# Side-chain preferences of a minibinder against Corynebacterium HypA

The site on the hydrogenase maturation factor HypA from Corynebacterium poses a mixed chemical problem. An exposed strand edge offers backbone hydrogen bonds, while the neighbouring helix sets small nonpolar residues beside acidic ones. A binder, here a 63-residue miniprotein, must accommodate all three features. All structures and binding effects described here are evaluated in silico by a model rather than measured.

Target sequence: MHELSLLAGVVDAAVEAAAGRTVKQVNLDVGTMSGAVPDILENTWPIAIEGTPLAGTKLELTIIPATVFCPGCNGEQEIDEFFALTCPVCGTPTADMRHGREFQLTSIDVEK

Starting binder sequence: QRIDFRMNDQALIVFRKFKKIVKELLKDSDNVEEKIEEILKEYFKKNGDEDQVEVVLELLIKQ

Predicted starting complex, target first:
Amino acid sequence: MHELSLLAGVVDAAVEAAAGRTVKQVNLDVGTMSGAVPDILENTWPIAIEGTPLAGTKLELTIIPATVFCPGCNGEQEIDEFFALTCPVCGTPTADMRHGREFQLTSIDVEK
Amino acid sequence: QRIDFRMNDQALIVFRKFKKIVKELLKDSDNVEEKIEEILKEYFKKNGDEDQVEVVLELLIKQ
């Protein structure tokens, strides 16, 4: 249900942005720490577009890895689901997540 | 043709909720755009998403 609700918003925004044009593809960035599950998004998309102007529209997901900024390394470090508020390289405490929480409708591809 | 815009999850939620309300308010037509813009600015300022005001407003009104 969480993913279906998110996709309903995506559909509504895509339809408005298309302004009557045919939408071929909807492009979405999904962070690995966003709470949205990519497989569920893909499997739910046909349901979300049913009965809408987006019939036949493809959903394209770009999966964004989670990162934190480490002041000890003075840079971003990729993290995974086992992240425990420390830099995985040097162990410096950090909670400064720079990527991984994205859920963004970034663009649509329309017919001209 | 690719139409670039960026709407995060909060902006998508706000757009969907406001879309229904805007249709009713536009029947009155008096200064609706300015009122909606003020509400959006206040909402997104609280959440640190001020960059979302323009894209949401454009989809609601200025298409």

In the starting design, the binder's N-terminal segment pairs with target residues F103 to V110, and its first and third helices lie against the target helix. Every mutation is in the binder, and each design is built on and compared with the working design, the best so far.

## 1. F5->L, R6->N, D9->A

This design is more likely to bind than the starting one, by the model. In the binder's pairing segment, L5 keeps contact with target A17 and L105 but gives up S107 and I108. N6 loses the arginine's salt bridge to target D29, still hydrogen-bonds to Q104, and adds backbone bonds with L105 and T106. A9, in the first helix, meets target F103 as the aspartate did, without a charge. Fuller strand pairing may explain the gain, although the mutations are not separated here. All three enter the working design.

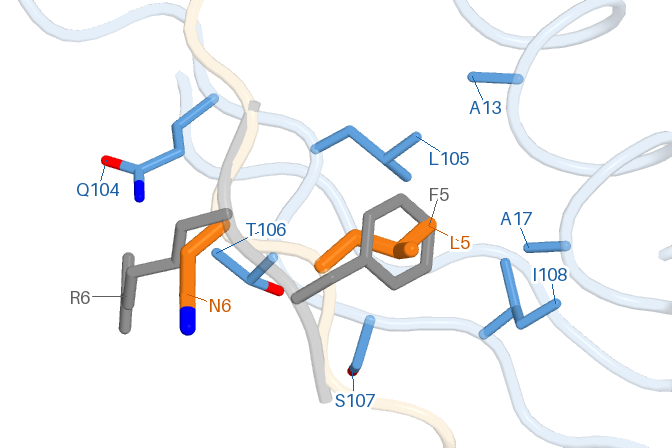
F5->L and R6->N near target A17, Q104, L105 and T106, with old side chains in gray, new ones in orange and target residues in blue. The close-ups each come from a single predicted structure, whose polar contacts are dashed; only those that persist from model to model count as bonds in the text.

## 2. N8->I

N8->I is predicted to diminish binding sharply. The asparagine, in the binder's second strand, only grazes target F103 and Q104, yet with isoleucine the model cannot place the binder reliably. A branched nonpolar residue may disturb the local shape just before the first helix. N8 stays.

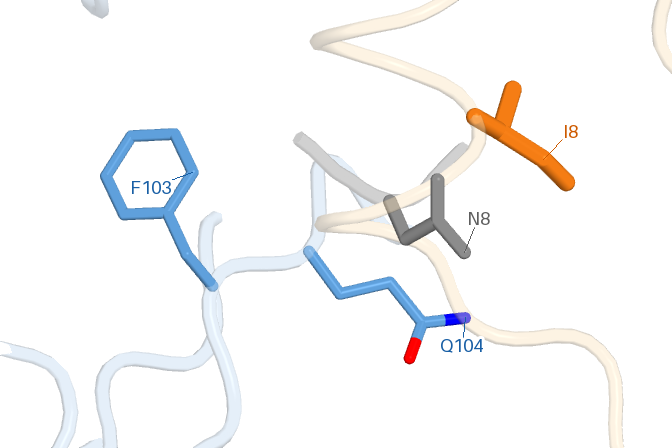
N8->I beside target F103 and Q104, with the variant laid onto the earlier design's pose.

## 3. F15->W

With F15->W, the binder strongly underperforms in silico. Both rings reach from the first helix to target D12, A13 and E16, so the contacts do not explain the loss. The larger indole may fit this surface less well, and phenylalanine is retained.

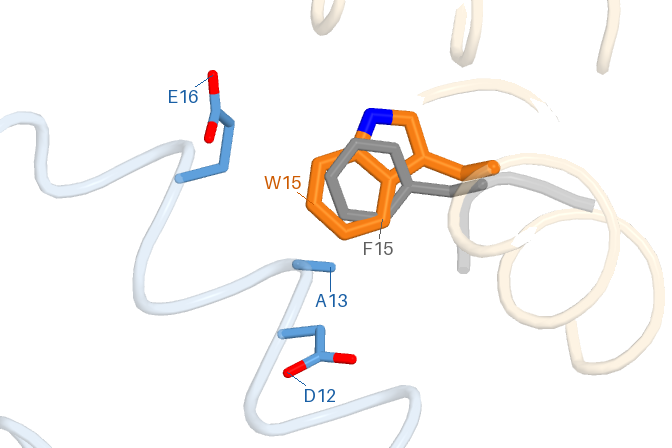
F15->W against target D12, A13 and E16.

## 4. L5->Y, M7->I, F15->E

These mutations make the design far less likely to bind, by the model. No dependable pose remains, so the new contacts are unknown. The replaced side chains cover target A17 and L105 (from L5), A13 (from M7), and D12, A13 and E16 (from F15). A glutamate near those two acids could be repelled, but any of the three mutations may contribute. None is kept.

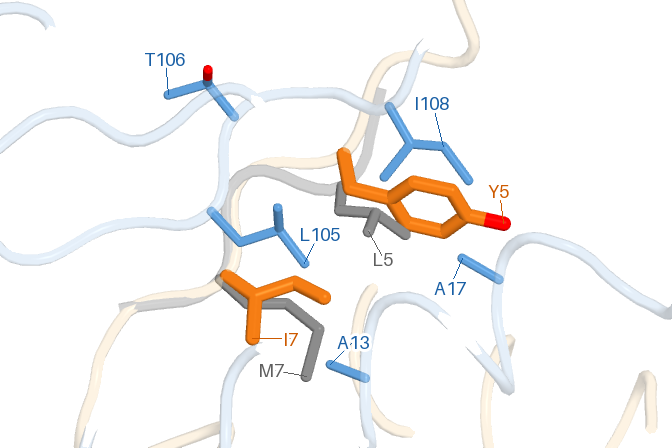
L5->Y and M7->I with target A13, A17, L105, T106 and I108.

## 5. R2->K, N8->D, A9->V

The combination underperforms in silico and is dropped. In the first strand, K2 still touches target S107 but lacks the arginine's salt bridge with D109, perhaps because lysine is shorter. V9 retains the backbone bond with target F103 but loses the nonpolar contact, and D8 remains peripheral. Either lost interaction could matter.

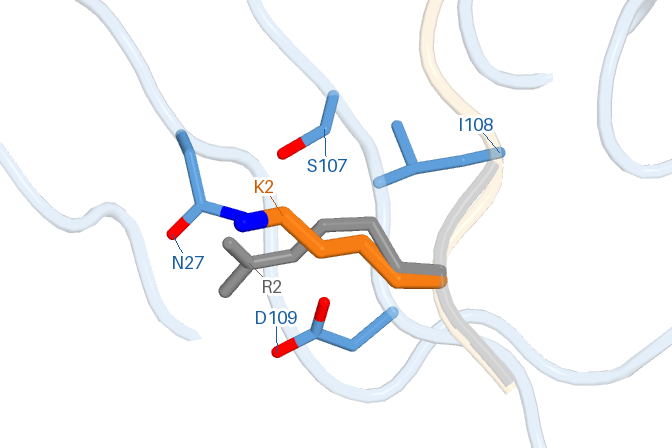
R2->K near target S107 and D109.

## 6. R2->E, I3->F, L5->Q

A large fall in binding is predicted for this set, which is discarded. The model finds no trustworthy arrangement of the chains. E2 puts an acid where arginine pairs with target D109, F3 adds bulk where isoleucine meets I108 and V110, and Q5 brings an amide to the nonpolar A17 and L105 patch. Each is a plausible liability.

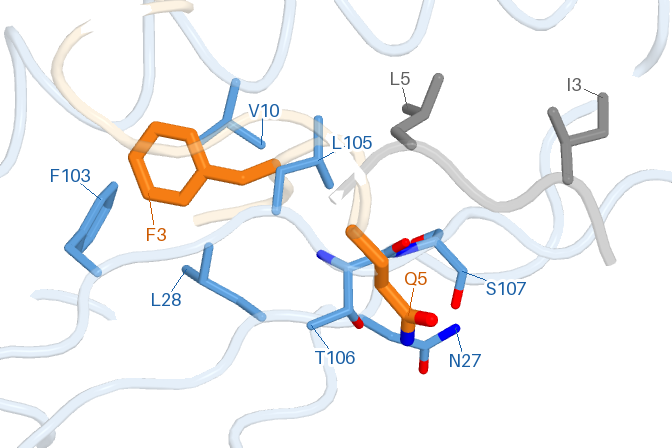
I3->F and L5->Q with target V10, F103, L105, T106 and S107, the variant being laid onto the earlier design's pose.

## 7. K20->G

K20->G is predicted to boost binding. Neither residue at this first-helix position makes a lasting contact with the target, and glycine usually destabilizes helices, so the gain has no evident structural explanation. G20 joins the working design.

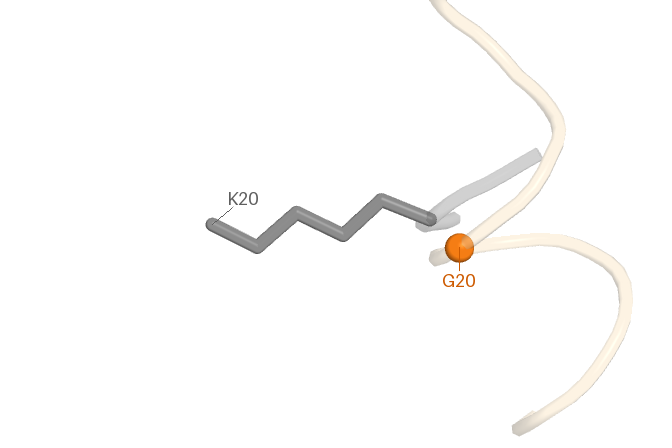
K20->G, with no target residue close enough to be drawn.

## 8. I3->V, N8->T, L59->F

This design underperforms in silico by a wide margin. The shorter V3 holds target I108 but no longer reaches V110. T8 stays marginal, and F59, in the third helix, covers target A13, E16 and A17 as leucine does. Binder L12 loses target F103, while binder R2 and L5 gain contacts. Thinner nonpolar packing along the target strand may outweigh those additions. The working design is unchanged.

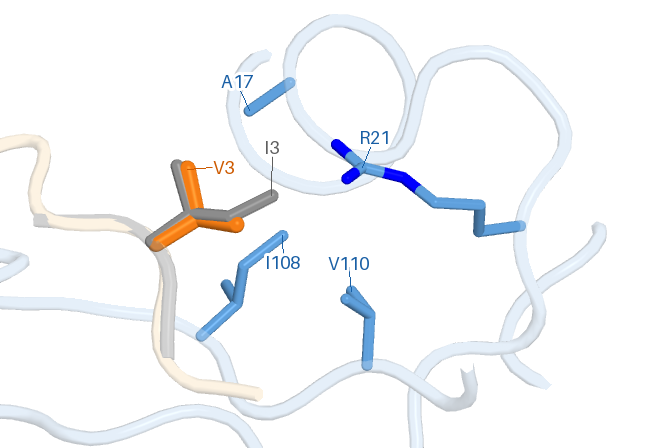
I3->V near target I108 and V110.

## 9. L5->F

Restoring phenylalanine with L5->F leaves the binder less likely to bind, by the model. The ring regains target S107 and I108 while keeping A17 and L105, so touching more residues is no advantage here. Leucine may sit more comfortably between the target's helix and strand, which suggests that it contributes to the gain in design 1. L5 is kept.

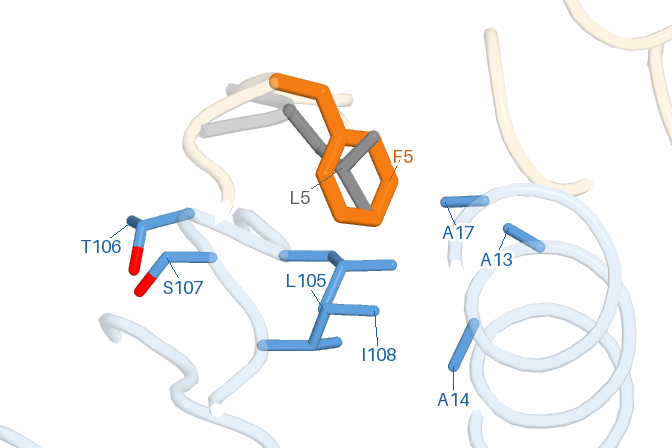
L5->F among target A17, L105, S107 and I108.

## 10. D4->L, I36->V, Y43->E

Together these mutations outperform the working design in silico, and all are carried forward. L4, in the first strand, only brushes target T106 and S107, as the aspartate does. Positions 36 and 43, in the second helix, have no persistent target contact before or after. Binder R16 gains a contact with target G9. Leucine suits a strand better than aspartate and might steady the pairing, but the source of the gain is unresolved.

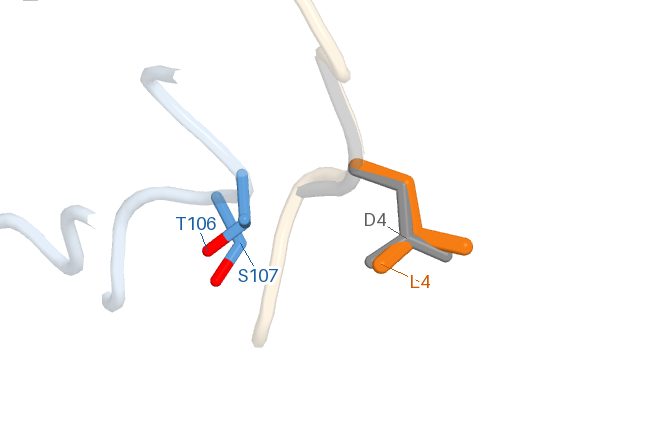
D4->L beside target T106 and S107.

## 11. I3->L, L5->I, K19->E

The model rates this design much less likely to bind. In the first helix, K19 forms a salt bridge with target D12, whereas E19 places a negative charge near both D12 and E16. L3 preserves the old contacts, I5 adds target S107 and I108, and binder N6 loses a backbone hydrogen bond to target Q104. Repulsion is the most obvious explanation, though it is not tested alone. The mutations are not adopted.

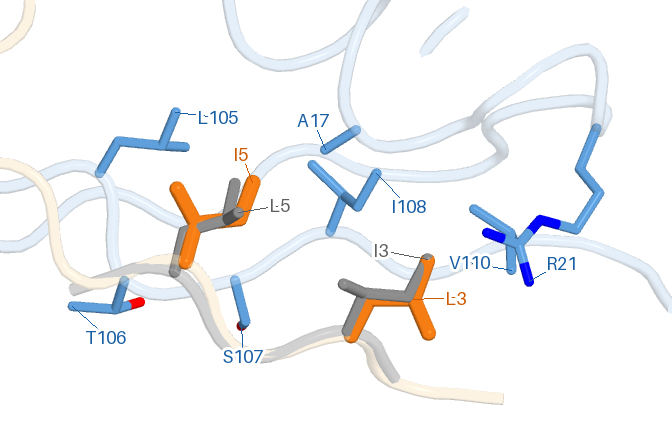
I3->L and L5->I with target A17, L105, I108 and V110.

## 12. E24->A, V32->A, K62->I

This trio is predicted to diminish binding and is set aside. I62, in the C-terminal loop, gains a contact with target E16, while helical positions 24 and 32 make no stable target contact in either form. The contacts do not account for the decline, which could arise within the binder's fold.

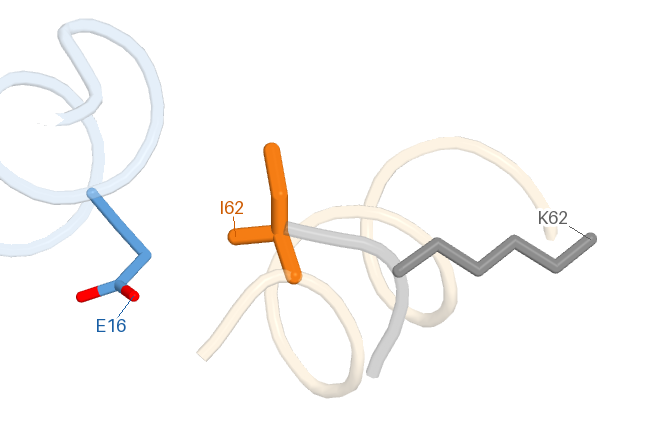
K62->I next to target E16.

## 13. I13->M

I13->M leaves predicted binding essentially unchanged. Neither side chain engages the target consistently from this first-helix position, which fits a neutral exchange of nonpolar residues. The working design keeps I13.

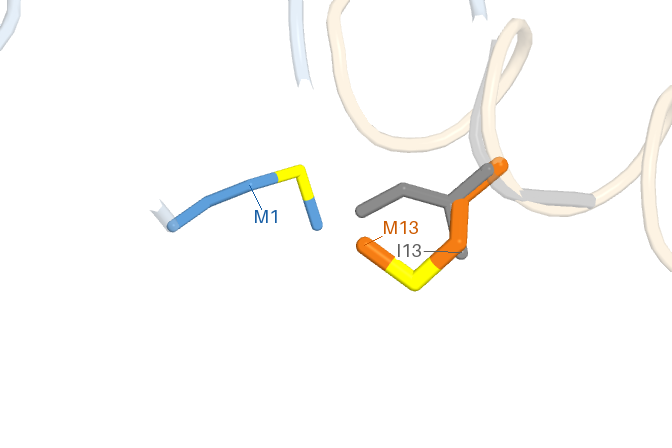
I13->M with target M1.

## 14. N6->L, L59->K, Q63->V

Predicted binding drops steeply with these mutations. L6 keeps the backbone bonds and rests against target Q104 and T106, but loses the side-chain hydrogen bond to Q104. K59 abandons the leucine's contacts with target A13, E16 and A17, and the terminal V63 retains little contact with E16. Losing the third helix's nonpolar anchor is a likely contributor. None is retained.

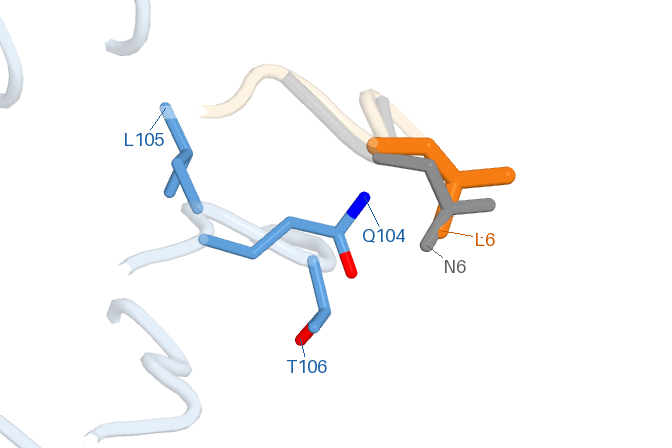
N6->L with target Q104, L105 and T106.

## 15. L60->I

The L60->I variant markedly underperforms in silico. Neither isomer has a sustained target contact, so any explanation is indirect. Branching close to the backbone may distort the third helix next to binder L59. L60 remains.

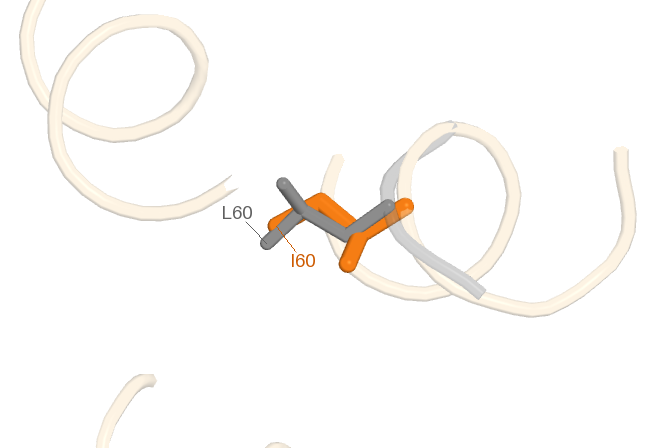
L60->I, with no target residue within drawing range.

## 16. R2->Y, M7->A, A9->G

By the model, this set is far less likely to bind, and it is rejected. Y2 hydrogen-bonds to target S107 but forfeits the D109 salt bridge. Shortening binder positions 7 and 9 removes contacts with target A13 and F103, respectively, and binder N6 loses a backbone bond to target Q104. Most strand pairing survives, suggesting that it is insufficient without side-chain support.

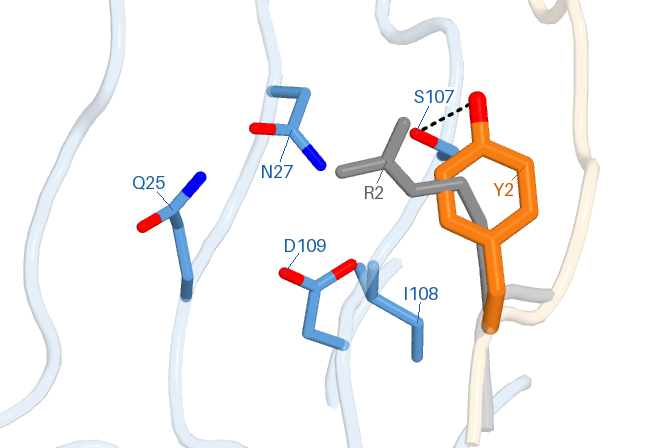
R2->Y near target S107 and D109.

## 17. I3->S, F15->Y, L59->W

These substitutions are predicted to diminish binding greatly. S3 loses target V110, Y15 loses D12, and W59 keeps only A17. Binder M7 also leaves target A13, while binder L5 spreads onto A13, S107 and I108. The bulkier rings may displace the binder from the target helix as the small serine weakens strand packing. The working design stands.

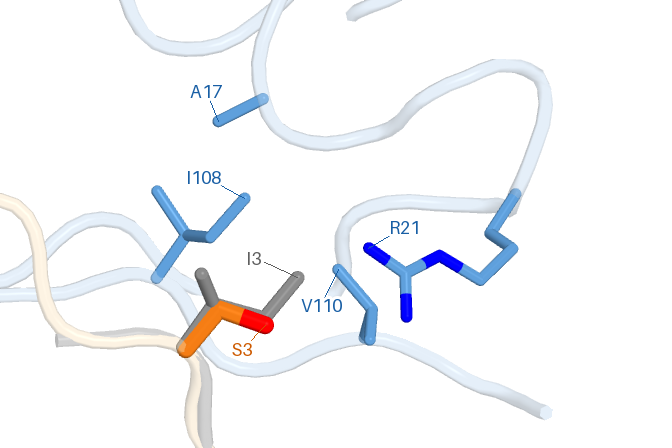
I3->S near target I108 and V110.

## 18. L59->R

L59->R alone makes the binder much less likely to bind, by the model, and is not kept. Arginine touches only target A17, giving up A13 and E16, and forms no salt bridge despite the nearby acid. Binder N6 also loses a backbone bond to target Q104. This patch appears to favor a compact nonpolar side chain over a complementary charge.

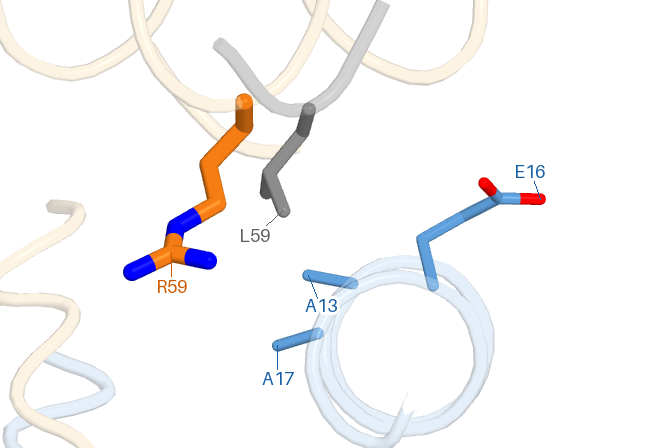
L59->R against target A13, E16 and A17.

## Final design and site preferences

Design 10 is the best overall, carrying D4->L, F5->L, R6->N, D9->A, K20->G, I36->V and Y43->E. It far outperforms the starting design in silico, and its interface is predicted with confidence.

Final binder sequence: QRILLNMNAQALIVFRKFKGIVKELLKDSDNVEEKVEEILKEEFKKNGDEDQVEVVLELLIKQ

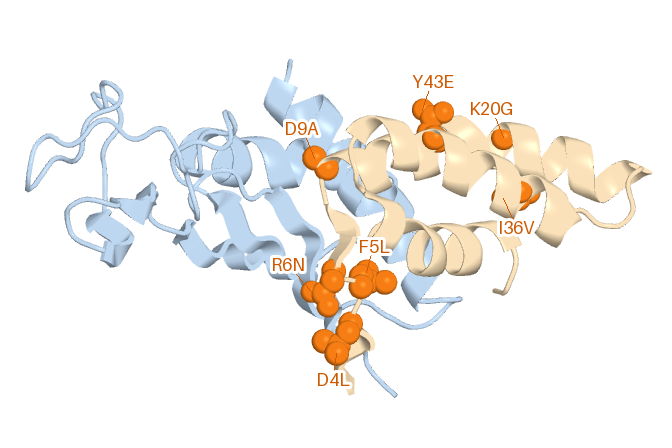
The final complex, with the target in pale blue, the binder in pale orange and side chains that differ from the start as orange spheres.

The predictions favor backbone pairing from binder positions 1, 3, 5, 6, 7 and 9 to the target strand, supported by well-fitted side chains. These are arginine at 2 for target D109, isoleucine at 3 for I108 and V110, leucine at 5 for A17 and L105, asparagine at 6 for Q104, and alanine at 9 for F103. Against the target helix, they favor nonpolar binder residues M7, L12, F15 and L59, with basic R16 and K19 facing target D12. Single mutations support the choices at 5, 15 and 59, whereas the others rest on combined mutations or, for L12 and R16, on contacts alone.

The model disfavors larger rings at binder positions 5 and 15, positive charge at 59, and isoleucine at 8 or 60 despite their minimal contact. Combined mutations also argue against acids facing target D12, E16 or D109, and against shortening binder residues 3 and 7.